Target, a DUF3303 domain-containing protein from TACK group archaea: MRYVLITKPYGDPSRDEVVKAMGIAKRIVENPESAVPNAKLLFAYAGKAKPEFYTAWEASDPEGLAEEFLKFTPLGFHTELLPVESLDEWLARFI

Starting nanobody: QVQLQESGGGLVQAGGSLRLSCAASGNISLRLYAGWYRQAPGKEREFVAAIDWDGSTFYADSVKGRFTISRDNAKNTVYLQMNSLKPEDTAVYYCASLLGLYWGQGTQVTVSS

This is the structural model for those sequences.
Amino acid sequence: MRYVLITKPYGDPSRDEVVKAMGIAKRIVENPESAVPNAKLLFAYAGKAKPEFYTAWEASDPEGLAEEFLKFTPLGFHTELLPVESLDEWLARFI
Amino acid sequence: QVQLQESGGGLVQAGGSLRLSCAASGNISLRLYAGWYRQAPGKEREFVAAIDWDGSTFYADSVKGRFTISRDNAKNTVYLQMNSLKPEDTAVYYCASLLGLYWGQGTQVTVSS
């Protein structure tokens, strides 16, 4: 199953909070299997116009994936987890 | 099969109060994380409040000091106490578990001036 996670500030995080959040994001990008066991990171991007992160995952355990991203909440960033499918898969059901 | 059910919405005068509830059924647990989000017409859904596994609470700046999230683990229910309501708080309020892995259907809150 595939998921897109969108991580955004929900207030004005302090400089220290931003540095800690960047550390978590760095660990995820550099060692995704260690950060989220049994999941595959498909892409990771940061917004150029907004301080947002976008990650996509193939995972069988969405609760484990969510638990890793809960670490951003105390740092002034919230995450929304969106179940998704590829556009090709979606179109194949209707065309 | 999994259901989160919000209740407690309604019409209220500015400066008034409402208490929202969200009950989880099935195998859904709100113990690790529960959140409240809201969406006004024509706007993106936005974060309002969250409570994590250790009971720590987090709030959007727009609601700090006015809204309080709480949880009753025995009832598998989370609450949002909304005080000093403003017309800008008018929205459909959604309960979410695990960062929106599970969502309720929403409850309308309308704050008249």

The site spans a helical stretch of the target (P62 to T73), the strand from H78 to P83, and a loop around Y10. The nanobody meets it with all three CDRs and part of its framework. Numbering runs sequentially along each chain, not by an antibody scheme. All structures and binding effects here are computed and await experimental testing. Each candidate is compared with its parent, the best design so far.

The first candidate, L99A/L101I, changes CDR3. L99 rests on target A66, F69, L70 and T79 and forms a backbone hydrogen bond with L81, while L101 touches P62, E63 and L81. Predicted binding is essentially unchanged, and the parent stays. A99 keeps T79 and the hydrogen bond, and I101 also reaches A66, perhaps offsetting some lost packing.

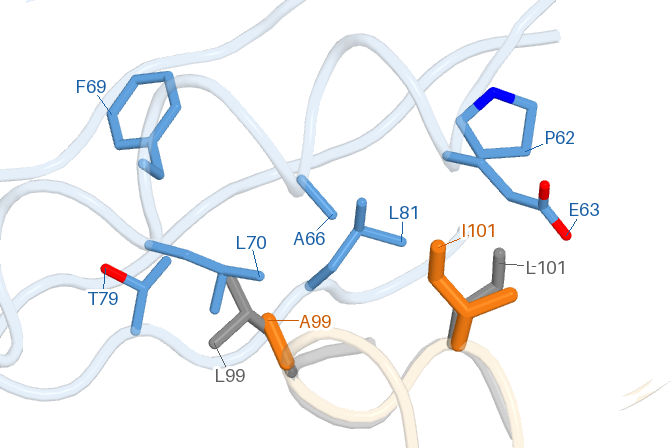
L99A/L101I near target A66, L70 and L81, with old side chains gray, new ones orange and target residues blue. In every panel, a dashed line is a polar contact in that particular model; the text follows the consensus of the predictions, so the two can differ.

L99R replaces the same leucine, between the target's helix and strand. It is predicted to impair binding severely. No reliable bound arrangement emerges, plausibly because a charged side chain is costly to bury in this largely nonpolar groove.

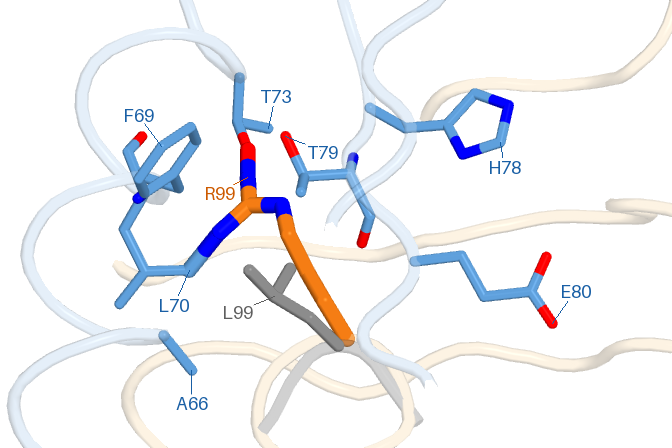
L99R with target A66, F69, L70 and T79.

L32K changes a CDR1 leucine lying against target E67. The mutation is computed to be strongly favorable and becomes the parent. Lysine keeps the packing and adds a salt bridge to E67, the likely source of the gain. Binder Y33 also picks up a hydrogen bond to target T73.

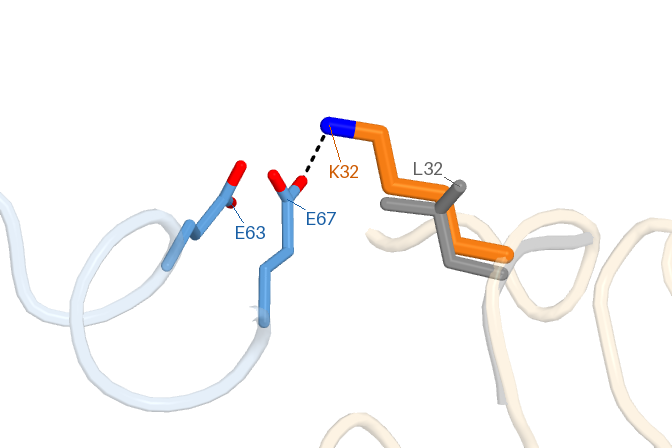
L32K with target E63 and E67.

G100V adds a side chain where CDR3 only grazes target L81. Predicted binding is reduced. Valine packs against target E80, but binder Y33 loses T73, suggesting that the added bulk shifts the nanobody.

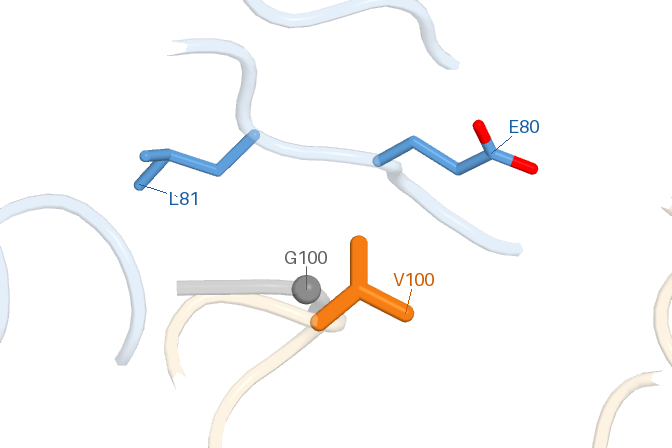
G100V with target E80 and L81.

In CDR2, F58D/Y59K replaces a ring lying on target T73 and P74 and a tyrosine that just brushes Y10. The pair is computed to be very unfavorable. D58 retains only T73, and K59 remains peripheral. Losing the ring's packing may be responsible, though neither mutation is tested alone.

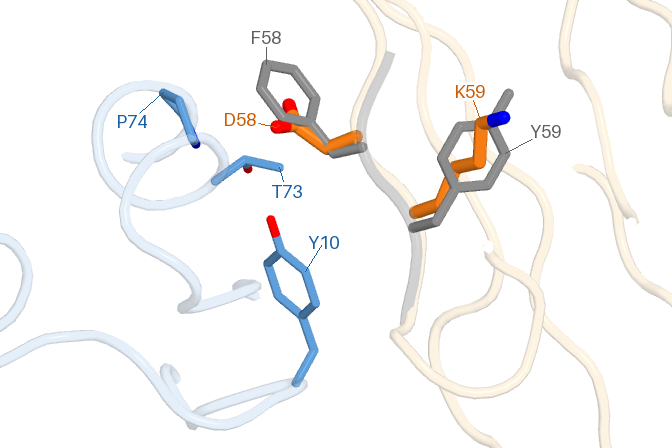
F58D/Y59K with target Y10, T73 and P74.

K32P/F58Y alters the lysine paired with target E67 and the ring on T73 and P74. Predicted binding is reduced. Y58 keeps those contacts and adds target Y10, whereas P32 makes no lasting contact, so the missing salt bridge is a plausible cause.

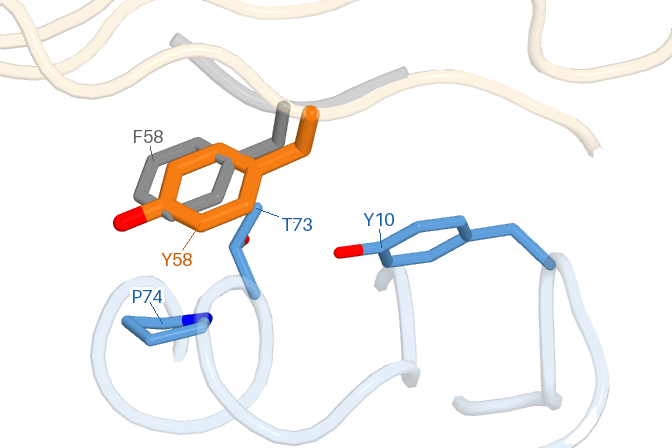
F58Y with target Y10, T73 and P74.

Y33G removes a CDR1 ring that packs on target L70 and T73 and hydrogen-bonds to T73. Predicted binding stays about level, and the parent is retained. Glycine loses these contacts, but binder L98 gains target A66 and binder Y102 hydrogen-bonds to E63, which may compensate.

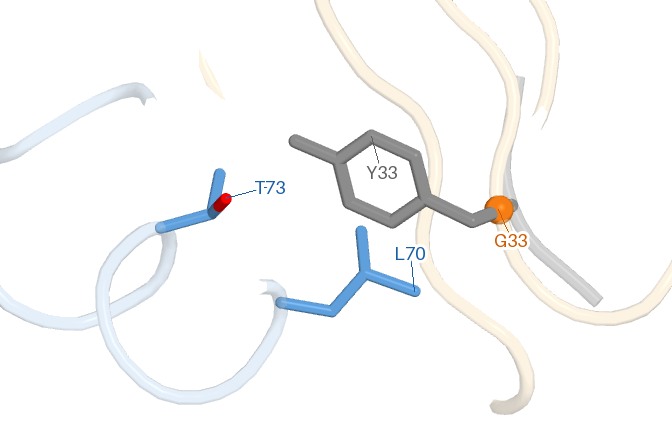
Y33G with target L70 and T73.

G100L again replaces the glycine skimming target L81. It is predicted to impair binding. Leucine makes no more contact than glycine did, and binder Y33 again loses T73, so nonpolar bulk here seems to disturb more than it adds.

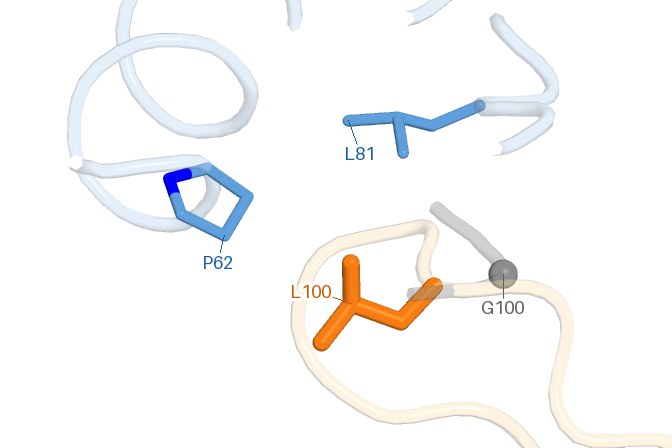
G100L with target P62 and L81.

L99F puts a ring in place of the leucine on target A66, F69, L70 and T79. This is computed to be unfavorable. Phenylalanine keeps those partners and the backbone hydrogen bond, and adds E80. The contacts do not explain the decline, though the ring may fit with strain.

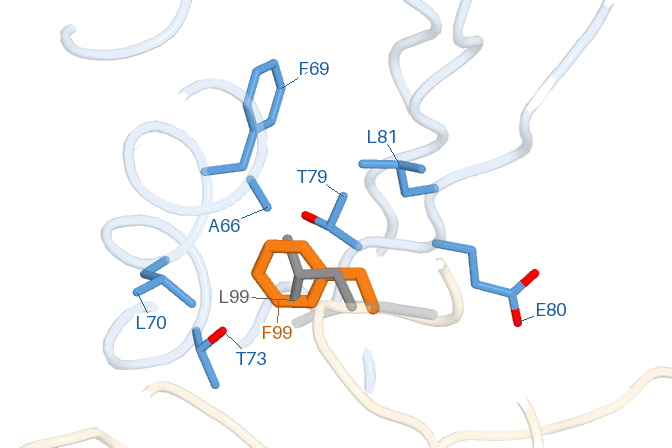
L99F with target A66, F69, L70, T79 and E80.

Y33L/L101Y exchanges the tyrosine on target L70 and T73 and the leucine on P62 and E63. Predicted binding is greatly reduced. L33 holds only L70, while Y101 leaves E63 and spreads over target Y3, P62, L81 and P83. Binder L99 loses L70, and binder E44 loses its salt bridge to target K8. Since position 33 tolerates glycine, the larger residue at 101 is the likelier cause.

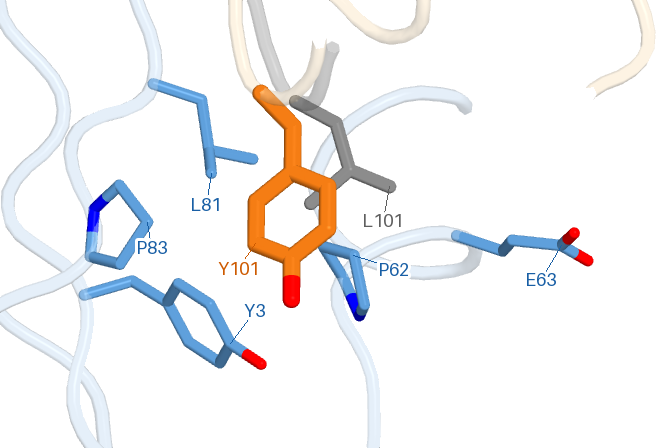
L101Y with target Y3, P62, L81 and P83.

L99V/G100N changes the leucine in the groove and the glycine beside target L81. Together they are predicted to impair binding sharply. N100 packs on E80 and L81 and hydrogen-bonds to the L81 backbone, but V99 touches only L70 and loses its own backbone bond. The loop may be seated differently against the strand.

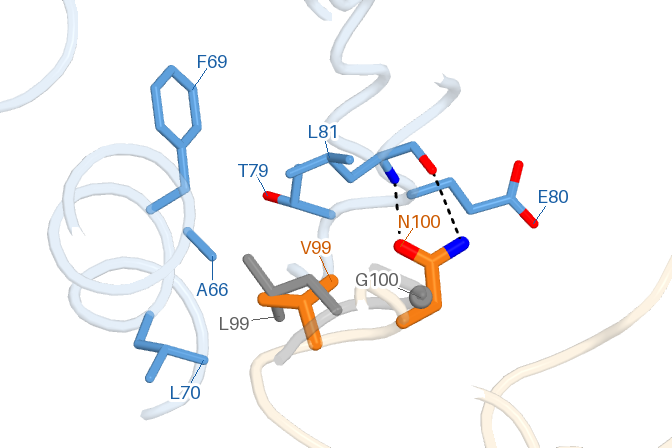
L99V/G100N with target L70, E80 and L81.

L101H replaces the leucine on target P62 and E63. The change is computed to be unfavorable. Histidine trades E63 for L81, while binder K32 loses its packing on E67 and Y33 its hydrogen bond to T73. A polar ring probably suits this spot less well than an aliphatic chain.

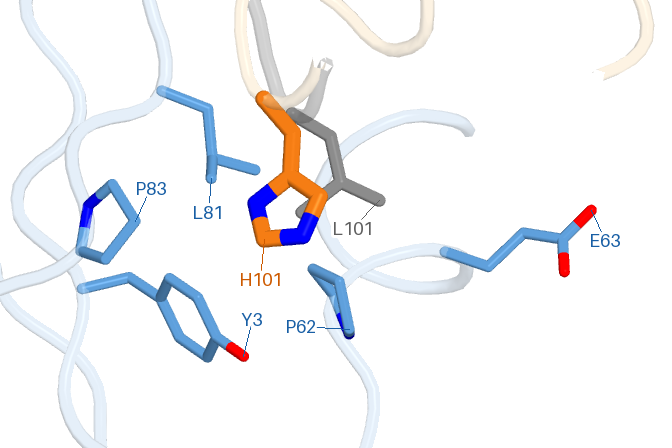
L101H with target P62, E63 and L81.

F58K/L101Y changes the residues covering target T73 and P74 on one side and P62 and E63 on the other. Predicted binding is drastically reduced, and the nanobody finds no well-defined placement. Either the charge at 58 or the bulk at 101 could be responsible.

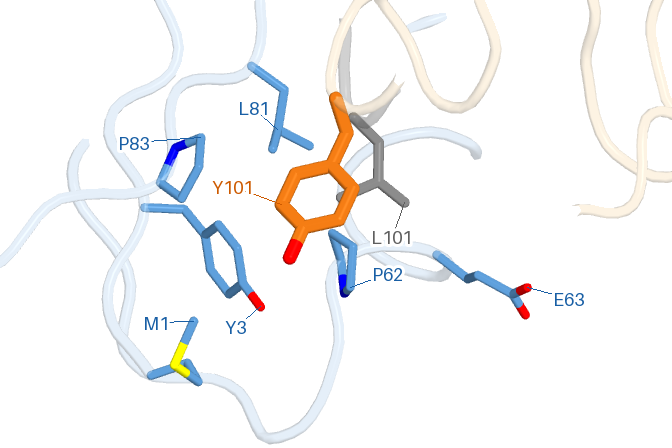
L101Y with target Y3, P62, E63, L81 and P83.

L98V/G100T shortens a leucine touching target E63 and replaces the glycine next to L81. The pair is predicted to improve binding and becomes the parent. V98 keeps E63, and T100 packs on E80 and hydrogen-bonds to the L81 backbone. Binder Y37 now packs on and hydrogen-bonds to target H78, and binder L99 gains L81, although Y33 loses T73 and K32 its packing on E67. Closer engagement of the strand may explain the gain, but neither mutation can be credited alone.

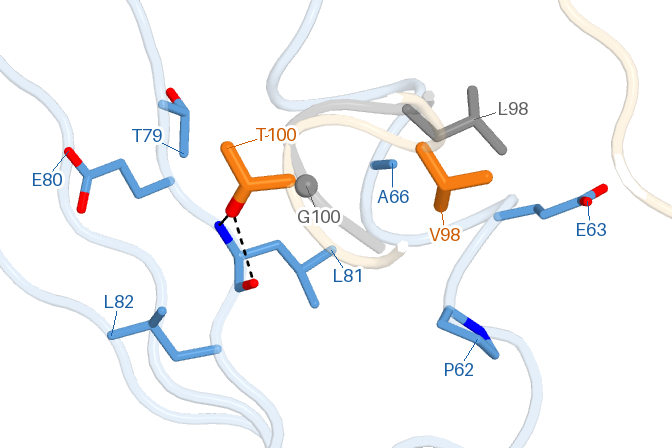
L98V/G100T with target E63, E80 and L81.

F58Y/T100G adds a hydroxyl to the ring now lying on target Y10, T73 and P74, and removes the threonine that engages E80 and L81. This is computed to be highly unfavorable. Y58 keeps the same partners, but G100 gives up the hydrogen bond and packing, and binder Y37 loses target H78. That points toward the threonine's removal, without clearing F58Y.

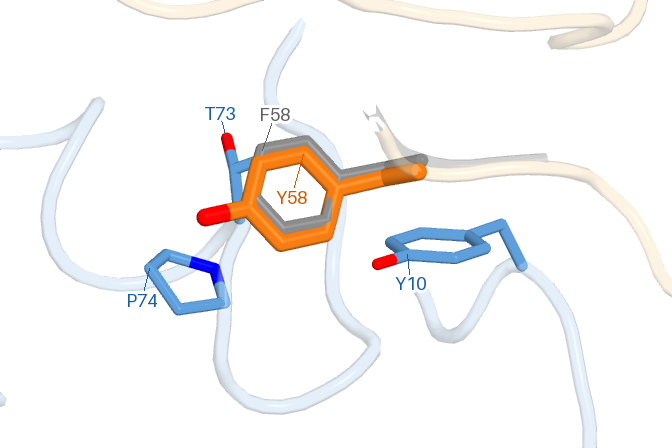
F58Y with target Y10, T73 and P74.

K32E reverses the charge paired with target E67. Predicted binding is much reduced. E32 has no stable contact and probably repels E67, reinforcing the case for a positive charge here.

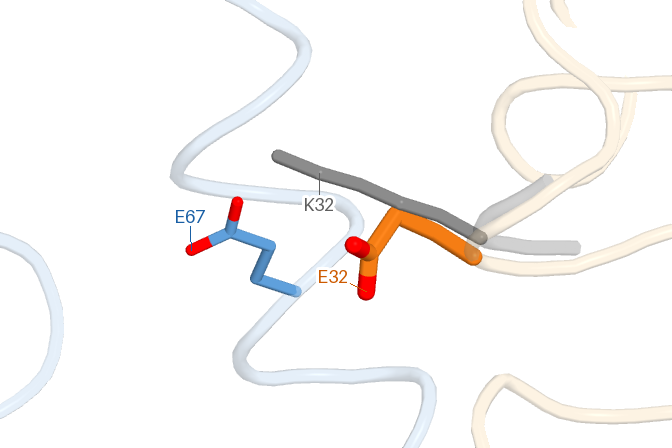
K32E with target E67.

L99F/T100N replaces the leucine now on target A66, L70, T79 and L81 and the threonine on E80 and L81. It is predicted to impair binding heavily. F99 trades L81 for F69, N100 preserves threonine's contacts, and binder Y37 loses target H78. L99F is unfavorable alone in an earlier parent and likely contributes, but the hydrogen bond at 100 is not enough to rescue the pair.

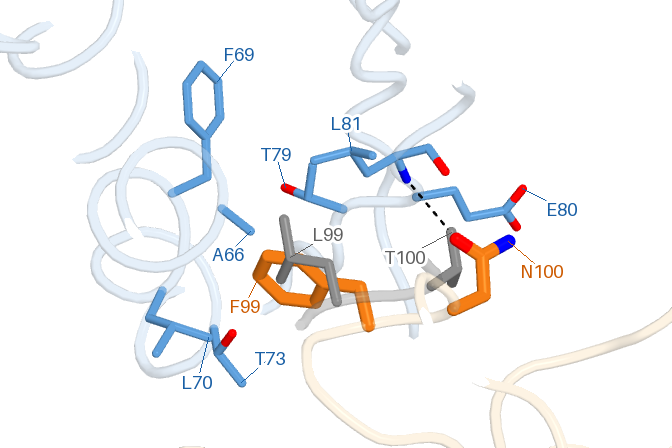
L99F/T100N with target F69, L70, E80 and L81.

D52I changes a CDR2 aspartate that scarcely reaches target P74. Predicted binding is improved, and the mutation is kept. Isoleucine packs on target T73, and binder K32 regains its packing on E67. A nonpolar side chain probably suits this uncharged patch better than a carboxylate.

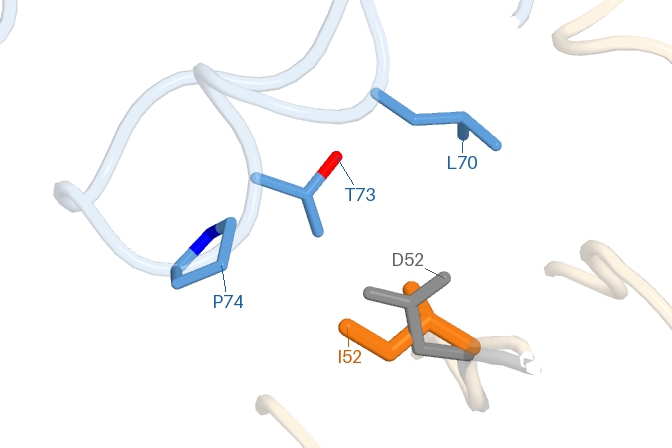
D52I with target L70, T73 and P74.

The best design carries L32K/D52I/L98V/G100T. It has a confidently modelled interface and is predicted to bind far better than the start.

Final nanobody: QVQLQESGGGLVQAGGSLRLSCAASGNISLRKYAGWYRQAPGKEREFVAAIIWDGSTFYADSVKGRFTISRDNAKNTVYLQMNSLKPEDTAVYYCASVLTLYWGQGTQVTVSS

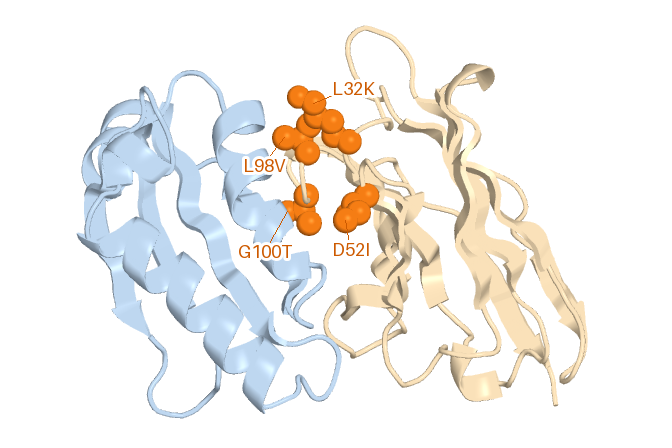
The final complex, with the target pale blue, the nanobody pale orange and side chains that differ from the start as orange spheres.

For this target, the predictions favor a positive charge at binder position 32, facing target E67, and nonpolar cover for T73 and P74 from binder I52 and F58. In CDR3 they favor leucine at 99, between the target's helix and strand, and an aliphatic residue at 101, beside P62. Threonine at 100, introduced with V98, offers a compact hydrogen-bonding partner for the target's L81 backbone. Framework Y37 and F47 complete the interface at target H78 and Y10, while binder Y33 appears dispensable.

The predictions disfavor an acid at binder position 32, arginine or phenylalanine at 99, valine or leucine at 100, and histidine at 101. Tyrosine at 101 and charges at 58 also fare poorly, though they appear only in pairs. Binder D61 ends up near the like-charged target D12, a possible repulsion that remains untested.